# A minibinder against a lipoyl-binding domain-containing protein

Target, a lipoyl-binding domain-containing protein from the Terrabacteria group: MADLCIIEKWAENLNEATVSRWLVEEGDEVLAGDALCEIITDKATFEYEAERDGIVKAIYCPPRSTVPVGFVIAFIGGPDEEPPADVRERNEALMAEHRAAAVEELDLDLDLDLGAVRGKRERRRRGEDSAVRGTPAARKLARDRDVTLEEVATALGIKGVVSEEDVRRFVGEERAHG

Starting binder, 69 residues: SYYALVPERKERLREMIREIRRRFPPGHPDARKLIRIMEKIIRRKPGSPSLQTLLEIGMELFEEFMRNN

Here is the predicted structure of the unmutated complex.
């Protein structure tokens, strides 16, 4: 197998690296030891060097890309050598796994998920037991829009009873008839 | 370098948050969620695991939000 240029675990706690710029292009001939790209991590900046002589047959990420450990950034081979057909698929799977893990660390709600399929999650309605006063219509609209009367009162500076109009202003559902 | 790139990207996220606040009401459900995500990312210390990936995710979520709204 010709050389797959892979982001390695160069430090114990390293899980990603940034390819800040490429020093070669697809089609370039390189010798072992030639610098291919600049790698930036939180520990160091260094050049990724070719491990063999050959032609840069493929580059798998643009400059200024951040990619996880295990990501294949390039393939170096002879004129008739082809990269493994599954490199892009493997890279995509690794990236998706890395991005999901990063998001999980932030304890994020994935309600803004761009995908069609979502894991199920029970929602807790904040402020349903709140002491902030609101008209019945305001409380109903706040529940329907998953906001709390406390949020509305704080954002709009309301000291008294929160009205339905206040909730509509907060969520941006005021009507401009046009 | 890393220690120039992270502050630059954090400031870009801060500018994106300001734009969302200018264009959308404070109770807009998707805008609120996006701002929370971006603020969490900005608060992470330099050197935190996956910080560069998170910064890129934040910028991508903003672009998708603006495209859809």
């Amino acid at each position: 197998m010709a050389d797959l240029c892979i982001i390695e675990k160069w430090a114990e706690n390293l899980n990603e690296a940034t390819v800040s710029r490429w020093l070669v292009e697809e089609g370039d001939e390189v010798l072992a030891g030639d610098a291919l790209c600049e790698i930036i991590t939180d520990k160091a900046t260094f050049e990724y060097e070719a491990e063999r002589d050959g032609i840069v047959k493929a580059i798998y990420c643009p400059p200024r890309s951040t990619v996880p450990v295990g990501f294949v950034i390039a393939f170096i081979g002879g004129p008739d050598e082809e990269p493994p057909a599954d490199v892009r698929e493997r890279n995509e799977a690794l990236m998706a796994e890395h991005r999901a893990a990063a998001v999980e660390e932030l304890d994020l709600d994935l309600d803004l998920d761009l995908g069609a399929v979502r894991g199920k999650r029970e929602r807790r309605r904040r402020g349903e037991d709140s002491a902030v006063r609101g008209t019945p219509a305001a409380r109903k609209l706040a529940r329907d829009r998953d906001v709390t009367l406390e949020e509305v009162a704080t954002a709009l500076g309301i000291k008294g009873v929160v009205s339905e109009e206040d909730v509509r202003r907060f969520v941006g559902e005021e009507r401009a008839h046009g | 370098s890393y220690y120039a790139l992270v502050p630059e990207r954090k400031e870009r996220l801060r500018e994106m948050i300001r734009e969302i606040r200018r264009r959308f009401p404070p109770g807009h459900p998707d805008a609120r969620k996006l701002i929370r995500i971006m603020e969490k990312i900005i608060r992470r210390k330099p050197g935190s695991p996956s910080l560069q990936t998170l910064l890129e995710i934040g910028m991508e979520l903003f672009e998708e939000f603006m495209r859809n709204n």

The binder has three helices. Helix 3 lies across target Glu16, Thr66 and the helical stretch from His98 to Leu106, and helix 2 also reaches Leu106. Helix 1 meets target Thr41 and Asp42, while the loop after it lies against Phe170 and Gly172.

All structures and binding outcomes here are predictions, and none has been tested by experiment. Each variant is compared with the parent sequence, the best design up to that point.

## The loop after helix 1 and the face of helix 3

Gly27Asp changes a binder loop residue whose backbone hydrogen-bonds to that of target Phe170. Predicted binding is about the same. The binder shifts, Asp27 finds no lasting partner, and binder Pro25, Pro26 and Arg32 lose their contacts, while Lys40 picks up target Leu110. The loop's hold on the target appears dispensable.

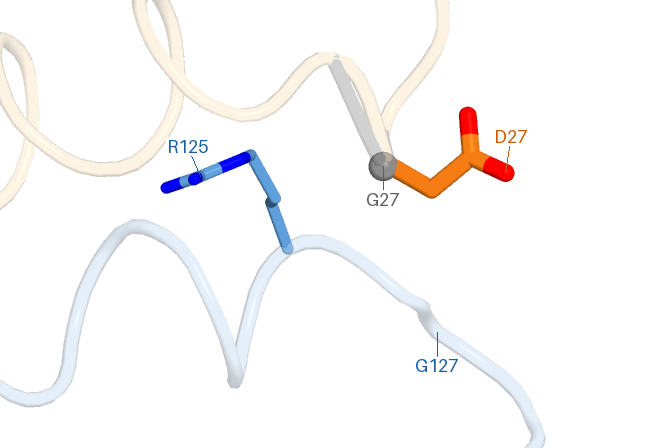
Gly27Asp near target Arg125 and Gly127, with the old binder overlaid on the new pose, the old residue in gray, the new one in orange and target residues in blue. Throughout, dashed lines are the polar contacts of just the one model drawn; the text goes by what most predictions agree on, which may be fewer bonds.

Glu56Ser shortens a helix 3 residue that hydrogen-bonds to target Thr66, including its backbone. The mutation is expected neither to help nor to hurt. Ser56 makes no persistent contact, so those bonds probably contribute little overall.

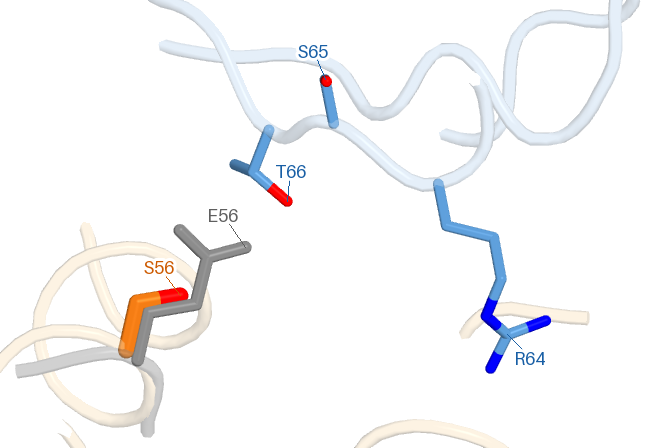
Glu56Ser beside target Arg64, Ser65 and Thr66.

Thr53His alters a helix 3 residue that hydrogen-bonds to target Glu16 and His98 and rests against His98 and Arg99. Predicted binding is far weaker. The binder can no longer be placed with confidence, so its new contacts are unknown. The imidazole ring may be too large for this space.

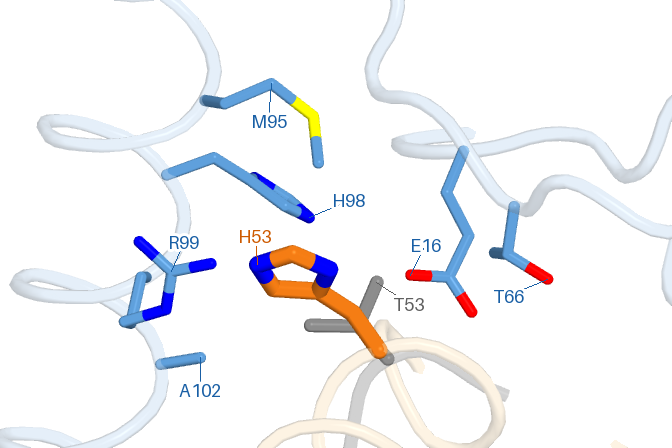
Thr53His with target Glu16, His98, Arg99 and nearby residues.

The next variant pairs Gly27Asp, at the backbone link to target Phe170, with Glu64Lys, a charge reversal at a helix 3 position with no regular target contact. Predicted stability is essentially unchanged. Neither new side chain engages the target, and the binder again shifts and gives up the Pro25, Pro26 and Arg32 contacts.

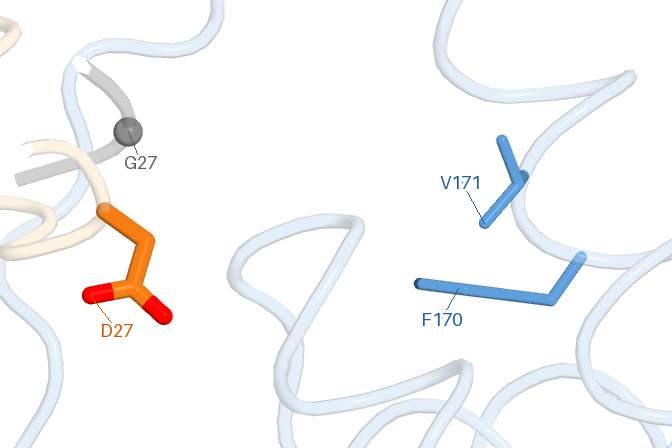
Gly27Asp with target Phe170 and Val171.

Pro25Val replaces the loop proline that lies against target Gly172. It makes no appreciable difference to predicted binding. Val25 has no firm contact, binder Pro26 and Gly27 let go of Phe170, and the salt bridge from binder Arg32 to target Glu151 is lost. Lys40 again reaches target Leu110, which may offset the losses.

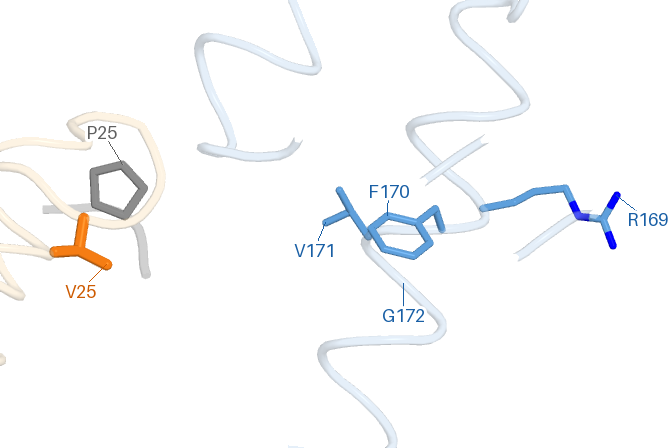
Pro25Val near target Arg169, Phe170, Val171 and Gly172.

## Around binder position 50 and the start of helix 2

Ser50Asp and Leu54Ala come together. Ser50, in the loop before helix 3, hydrogen-bonds to target Asn15, and Leu54 packs against target Ala102 and Leu106. The pair is predicted to destabilize the complex severely. Asp50 touches His98 and Ala102 but brings its negative charge close to target Glu16. Ala54 only grazes Leu106, and binder Ile41 loses that leucine too. Charge repulsion and lost hydrophobic packing are both plausible causes, and this variant cannot separate them.

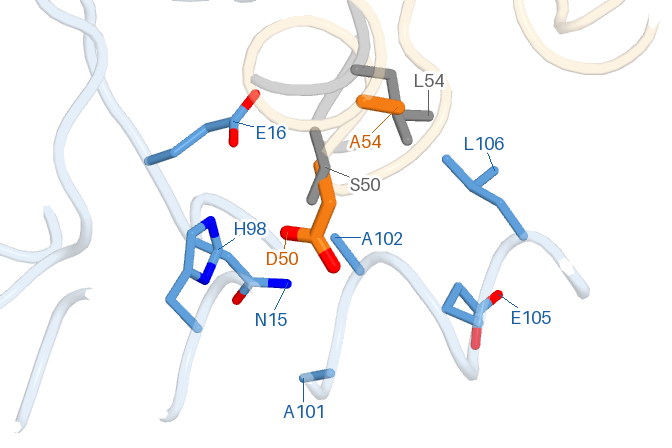
Ser50Asp and Leu54Ala with target Asn15, Glu16, His98, Ala102 and Leu106.

Ser50Tyr puts an aromatic ring in place of the serine that bonds to target Asn15. Predicted binding is stronger. Tyr50 lies along target His98, Ala101, Ala102 and Glu105, and binder Pro26 gains a contact with Ala155. The small alanines leave a shallow surface on the target helix, which the flat ring probably covers better than serine can. This variant becomes the parent sequence.

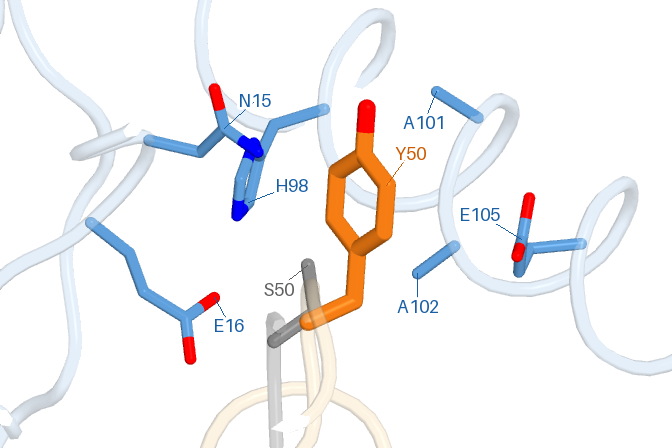
Ser50Tyr with target His98, Ala101, Ala102 and Glu105.

Pro29Leu and Arg32Lys both fall in helix 2, where Pro29 brushes target Val171 and Arg32 forms a salt bridge with Glu151. Together they are expected to hurt. Neither replacement holds a contact, the binder moves, and Pro25, Pro26 and Tyr3 lose interactions with the target. Earlier variants shed the same salt bridge at no predicted cost, so its loss alone is an unconvincing explanation.

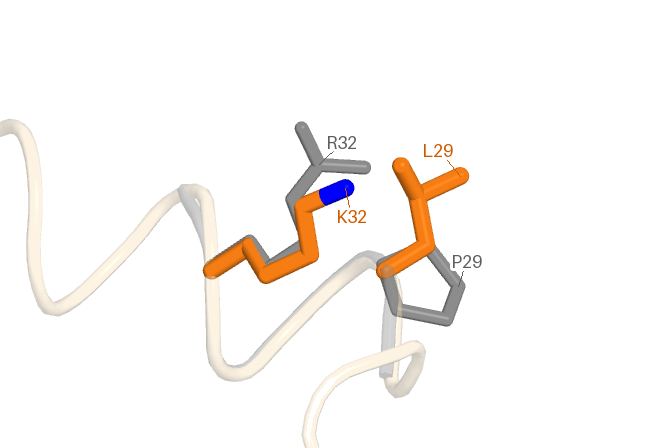
Arg32Lys and Pro29Leu, with the old binder overlaid on the new pose and no target residue near enough to show.

Tyr50Asn swaps the ring lying on target His98, Ala101, Ala102 and Glu105 for a small amide. The swap is predicted to destabilize the complex. Asn50 touches Ala102 and hydrogen-bonds to Glu105, but that bond apparently cannot make up for the smaller area covered.

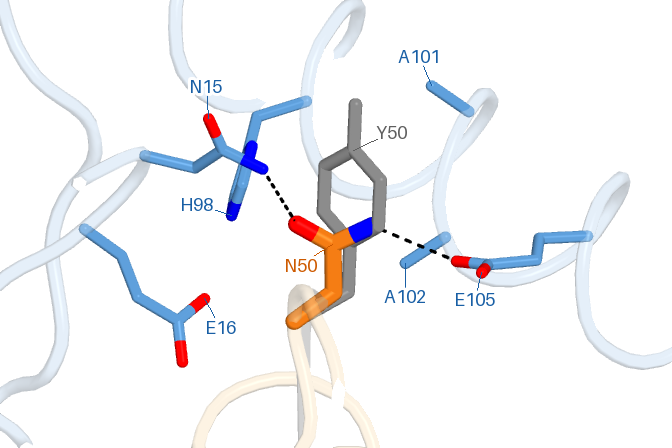
Tyr50Asn with target His98, Ala101, Ala102 and Glu105.

Tyr50Ile replaces the same ring with a branched aliphatic side chain. Predicted binding is much weaker. Ile50 keeps target Ala102 and Glu105 but misses His98 and Ala101, and binder Tyr3 loses its hydrogen bond to the Asp42 backbone. Hydrophobicity alone does not seem to be enough here, and the ring's reach and flat shape probably matter.

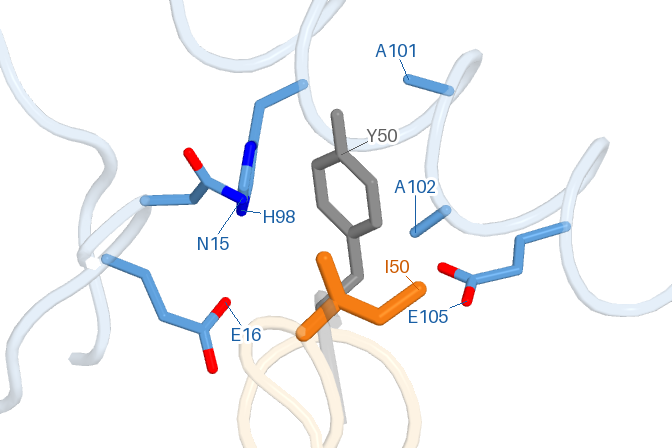
Tyr50Ile with target His98, Ala101, Ala102 and Glu105.

## Along the binder's helices

Pro7Tyr changes a helix 1 residue with no regular target contact, and Glu56Asp shortens the side chain that bonds to and rests on target Thr66. The combination is predicted to stabilize the complex. Tyr7 stays clear of the target, and Asp56 only skims Thr66 and Arg99. Binder Arg9 leaves target Arg64, giving up a hydrogen bond but also a close approach of like charges, and Tyr3 loses its bond to Asp42. Relief of that repulsion or removal of a helix proline could contribute, but the contacts offer no clear explanation and neither mutation can be credited alone. Both are carried into the new parent sequence.

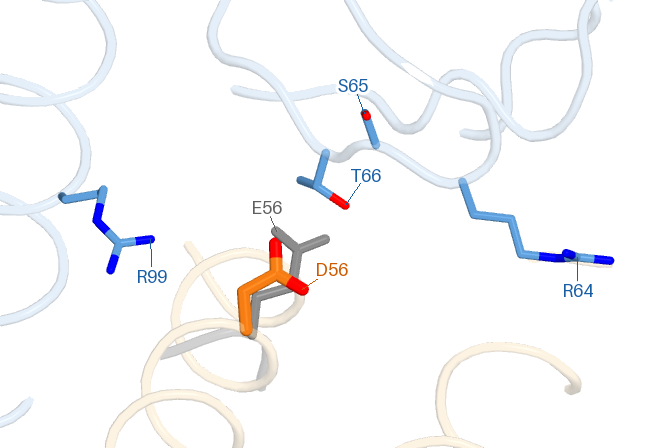
Glu56Asp with target Arg64, Ser65, Thr66 and Arg99.

Leu54Lys and Glu60Tyr alter the leucine on target Ala102 and Leu106 and the glutamate that pairs with target Arg99. Predicted binding is weaker. Lys54 retains both packing partners and adds a salt bridge to Glu105, while Tyr60 finds no stable contact. The cost may come from placing a charge on a nonpolar patch, from losing the Arg99 salt bridge, or from both.

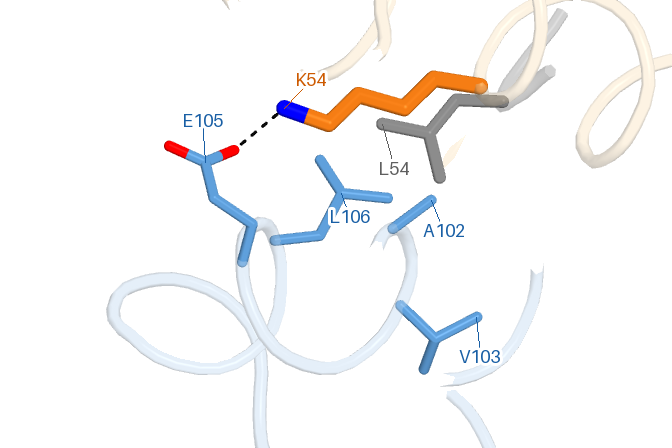
Leu54Lys with target Ala102, Val103, Glu105 and Leu106.

Ile37Glu adds a charge to helix 2, where the isoleucine lightly touches target Leu106 and Leu110. The predicted effect is neutral. Glu37 rests on target Asp109 and hydrogen-bonds to its backbone. Binder Lys33 gains a salt bridge to Asp109, while Lys40 loses its own to Asp113. This acidic edge of the site seems to accept alternative pairings.

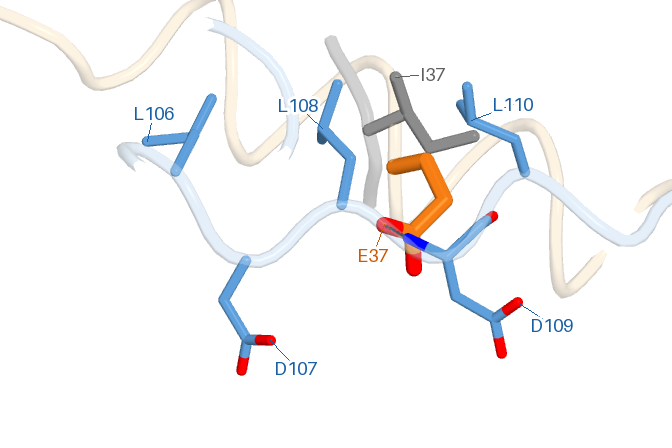
Ile37Glu beside the target stretch from Leu106 to Leu110.

Gln52His and Ile57Tyr both introduce rings into helix 3. Gln52 bonds through its backbone to target Glu16 and leans on Thr66, while Ile57 sits against Arg99. This variant is expected to hurt badly. His52 preserves the glutamine's contacts, Tyr57 extends to target Val103 and Leu106, and binder Tyr50 loses touch with Asn15. The extra bulk may disturb how the helix sits, though the contacts do not account for so large a drop or assign it to either mutation.

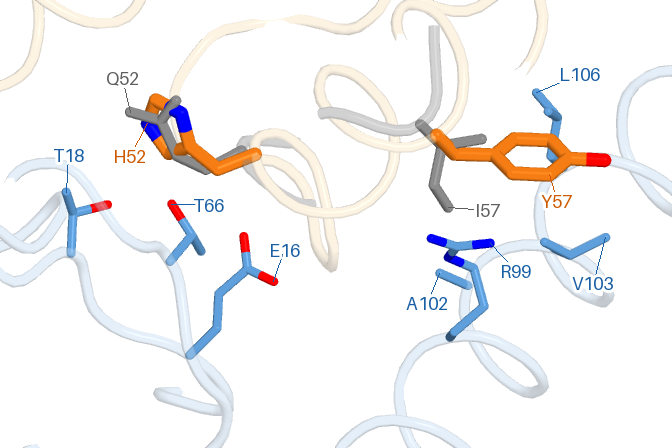
Gln52His and Ile57Tyr with target Glu16, Thr66, Arg99, Val103 and Leu106.

Thr53Ile removes the hydroxyl from the threonine that hydrogen-bonds to target Glu16 and His98 and packs beside Arg99. Predicted binding holds roughly level. Ile53 keeps the backbone bond to Glu16 and packs against Glu16, His98 and Arg99. Set beside Thr53His, this suggests that a compact, beta-branched shape matters more than side-chain hydrogen bonding.

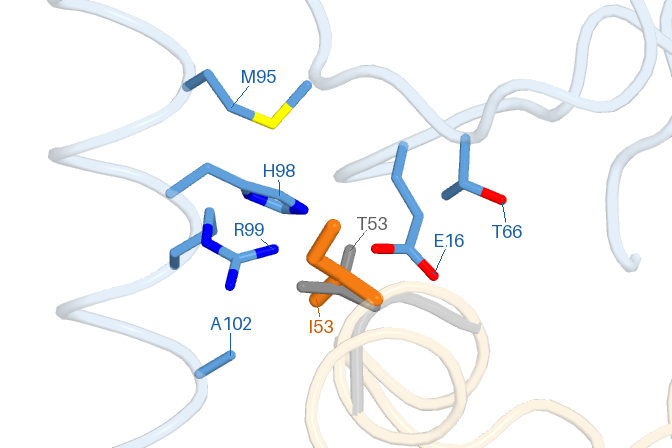
Thr53Ile with target Glu16, His98, Arg99 and nearby residues.

Glu60Asp shortens the binder's salt-bridge partner for target Arg99. The complex is predicted to be about as stable as before. Asp60 still reaches Arg99, so either acid appears to serve. Elsewhere, binder Lys40 trades Asp109 and Asp113 for the backbone of Leu106 and Asp107.

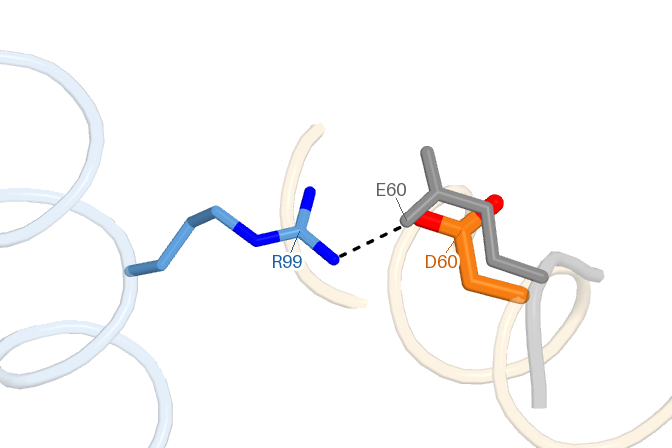
Glu60Asp with target Arg99.

Arg43Thr changes a helix 2 residue in marginal contact with target Asp113. No real change in binding is expected. Thr43 does not engage the target, and the arginine's fleeting contact was probably worth little.

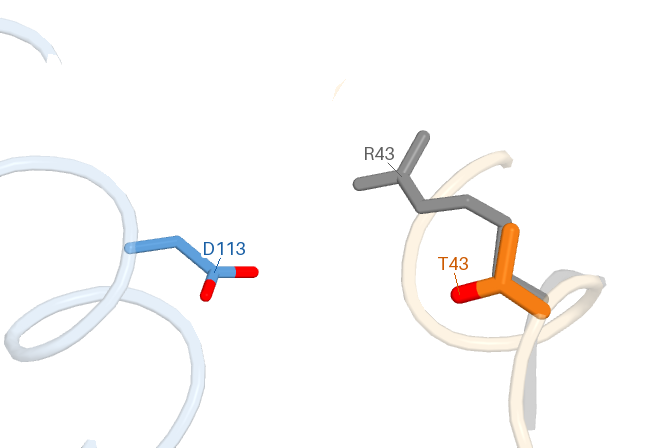
Arg43Thr with target Asp113.

## The whole interface

The best design carries Pro7Tyr, Ser50Tyr and Glu56Asp. Its interface is modelled with confidence, and its predicted binding is far stronger than that of the starting binder.

Final sequence: SYYALVYERKERLREMIREIRRRFPPGHPDARKLIRIMEKIIRRKPGSPYLQTLLDIGMELFEEFMRNN

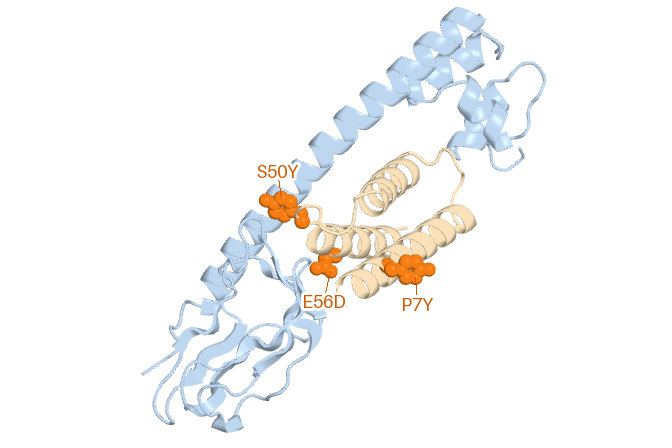
The final complex, with the target in pale blue, the binder in pale orange and the side chains that differ from the start as orange spheres.

The predictions favor an interface centered on binder position 50 and helix 3. At position 50 they prefer tyrosine, whose ring covers target His98, Ala101, Ala102 and Glu105, over serine, asparagine or isoleucine. Position 53 suits threonine or isoleucine, with its backbone bonded to target Glu16, and histidine there is best avoided.

Evidence from paired mutations is less certain. It supports keeping leucine at 54 against target Ala102 and Leu106, glutamine at 52 and isoleucine at 57, and an acid at 60 facing Arg99, where glutamate and aspartate do equally well. It also favors Tyr7 together with Asp56, and argues against Pro29Leu with Arg32Lys or an acid at 50 near target Glu16.

Binder positions 25, 27, 37, 43 and 56 tolerate the single substitutions tried. Added contacts do not reliably bring stronger predicted binding, and the clearest gain comes from a ring that fits the shallow face of the target helix.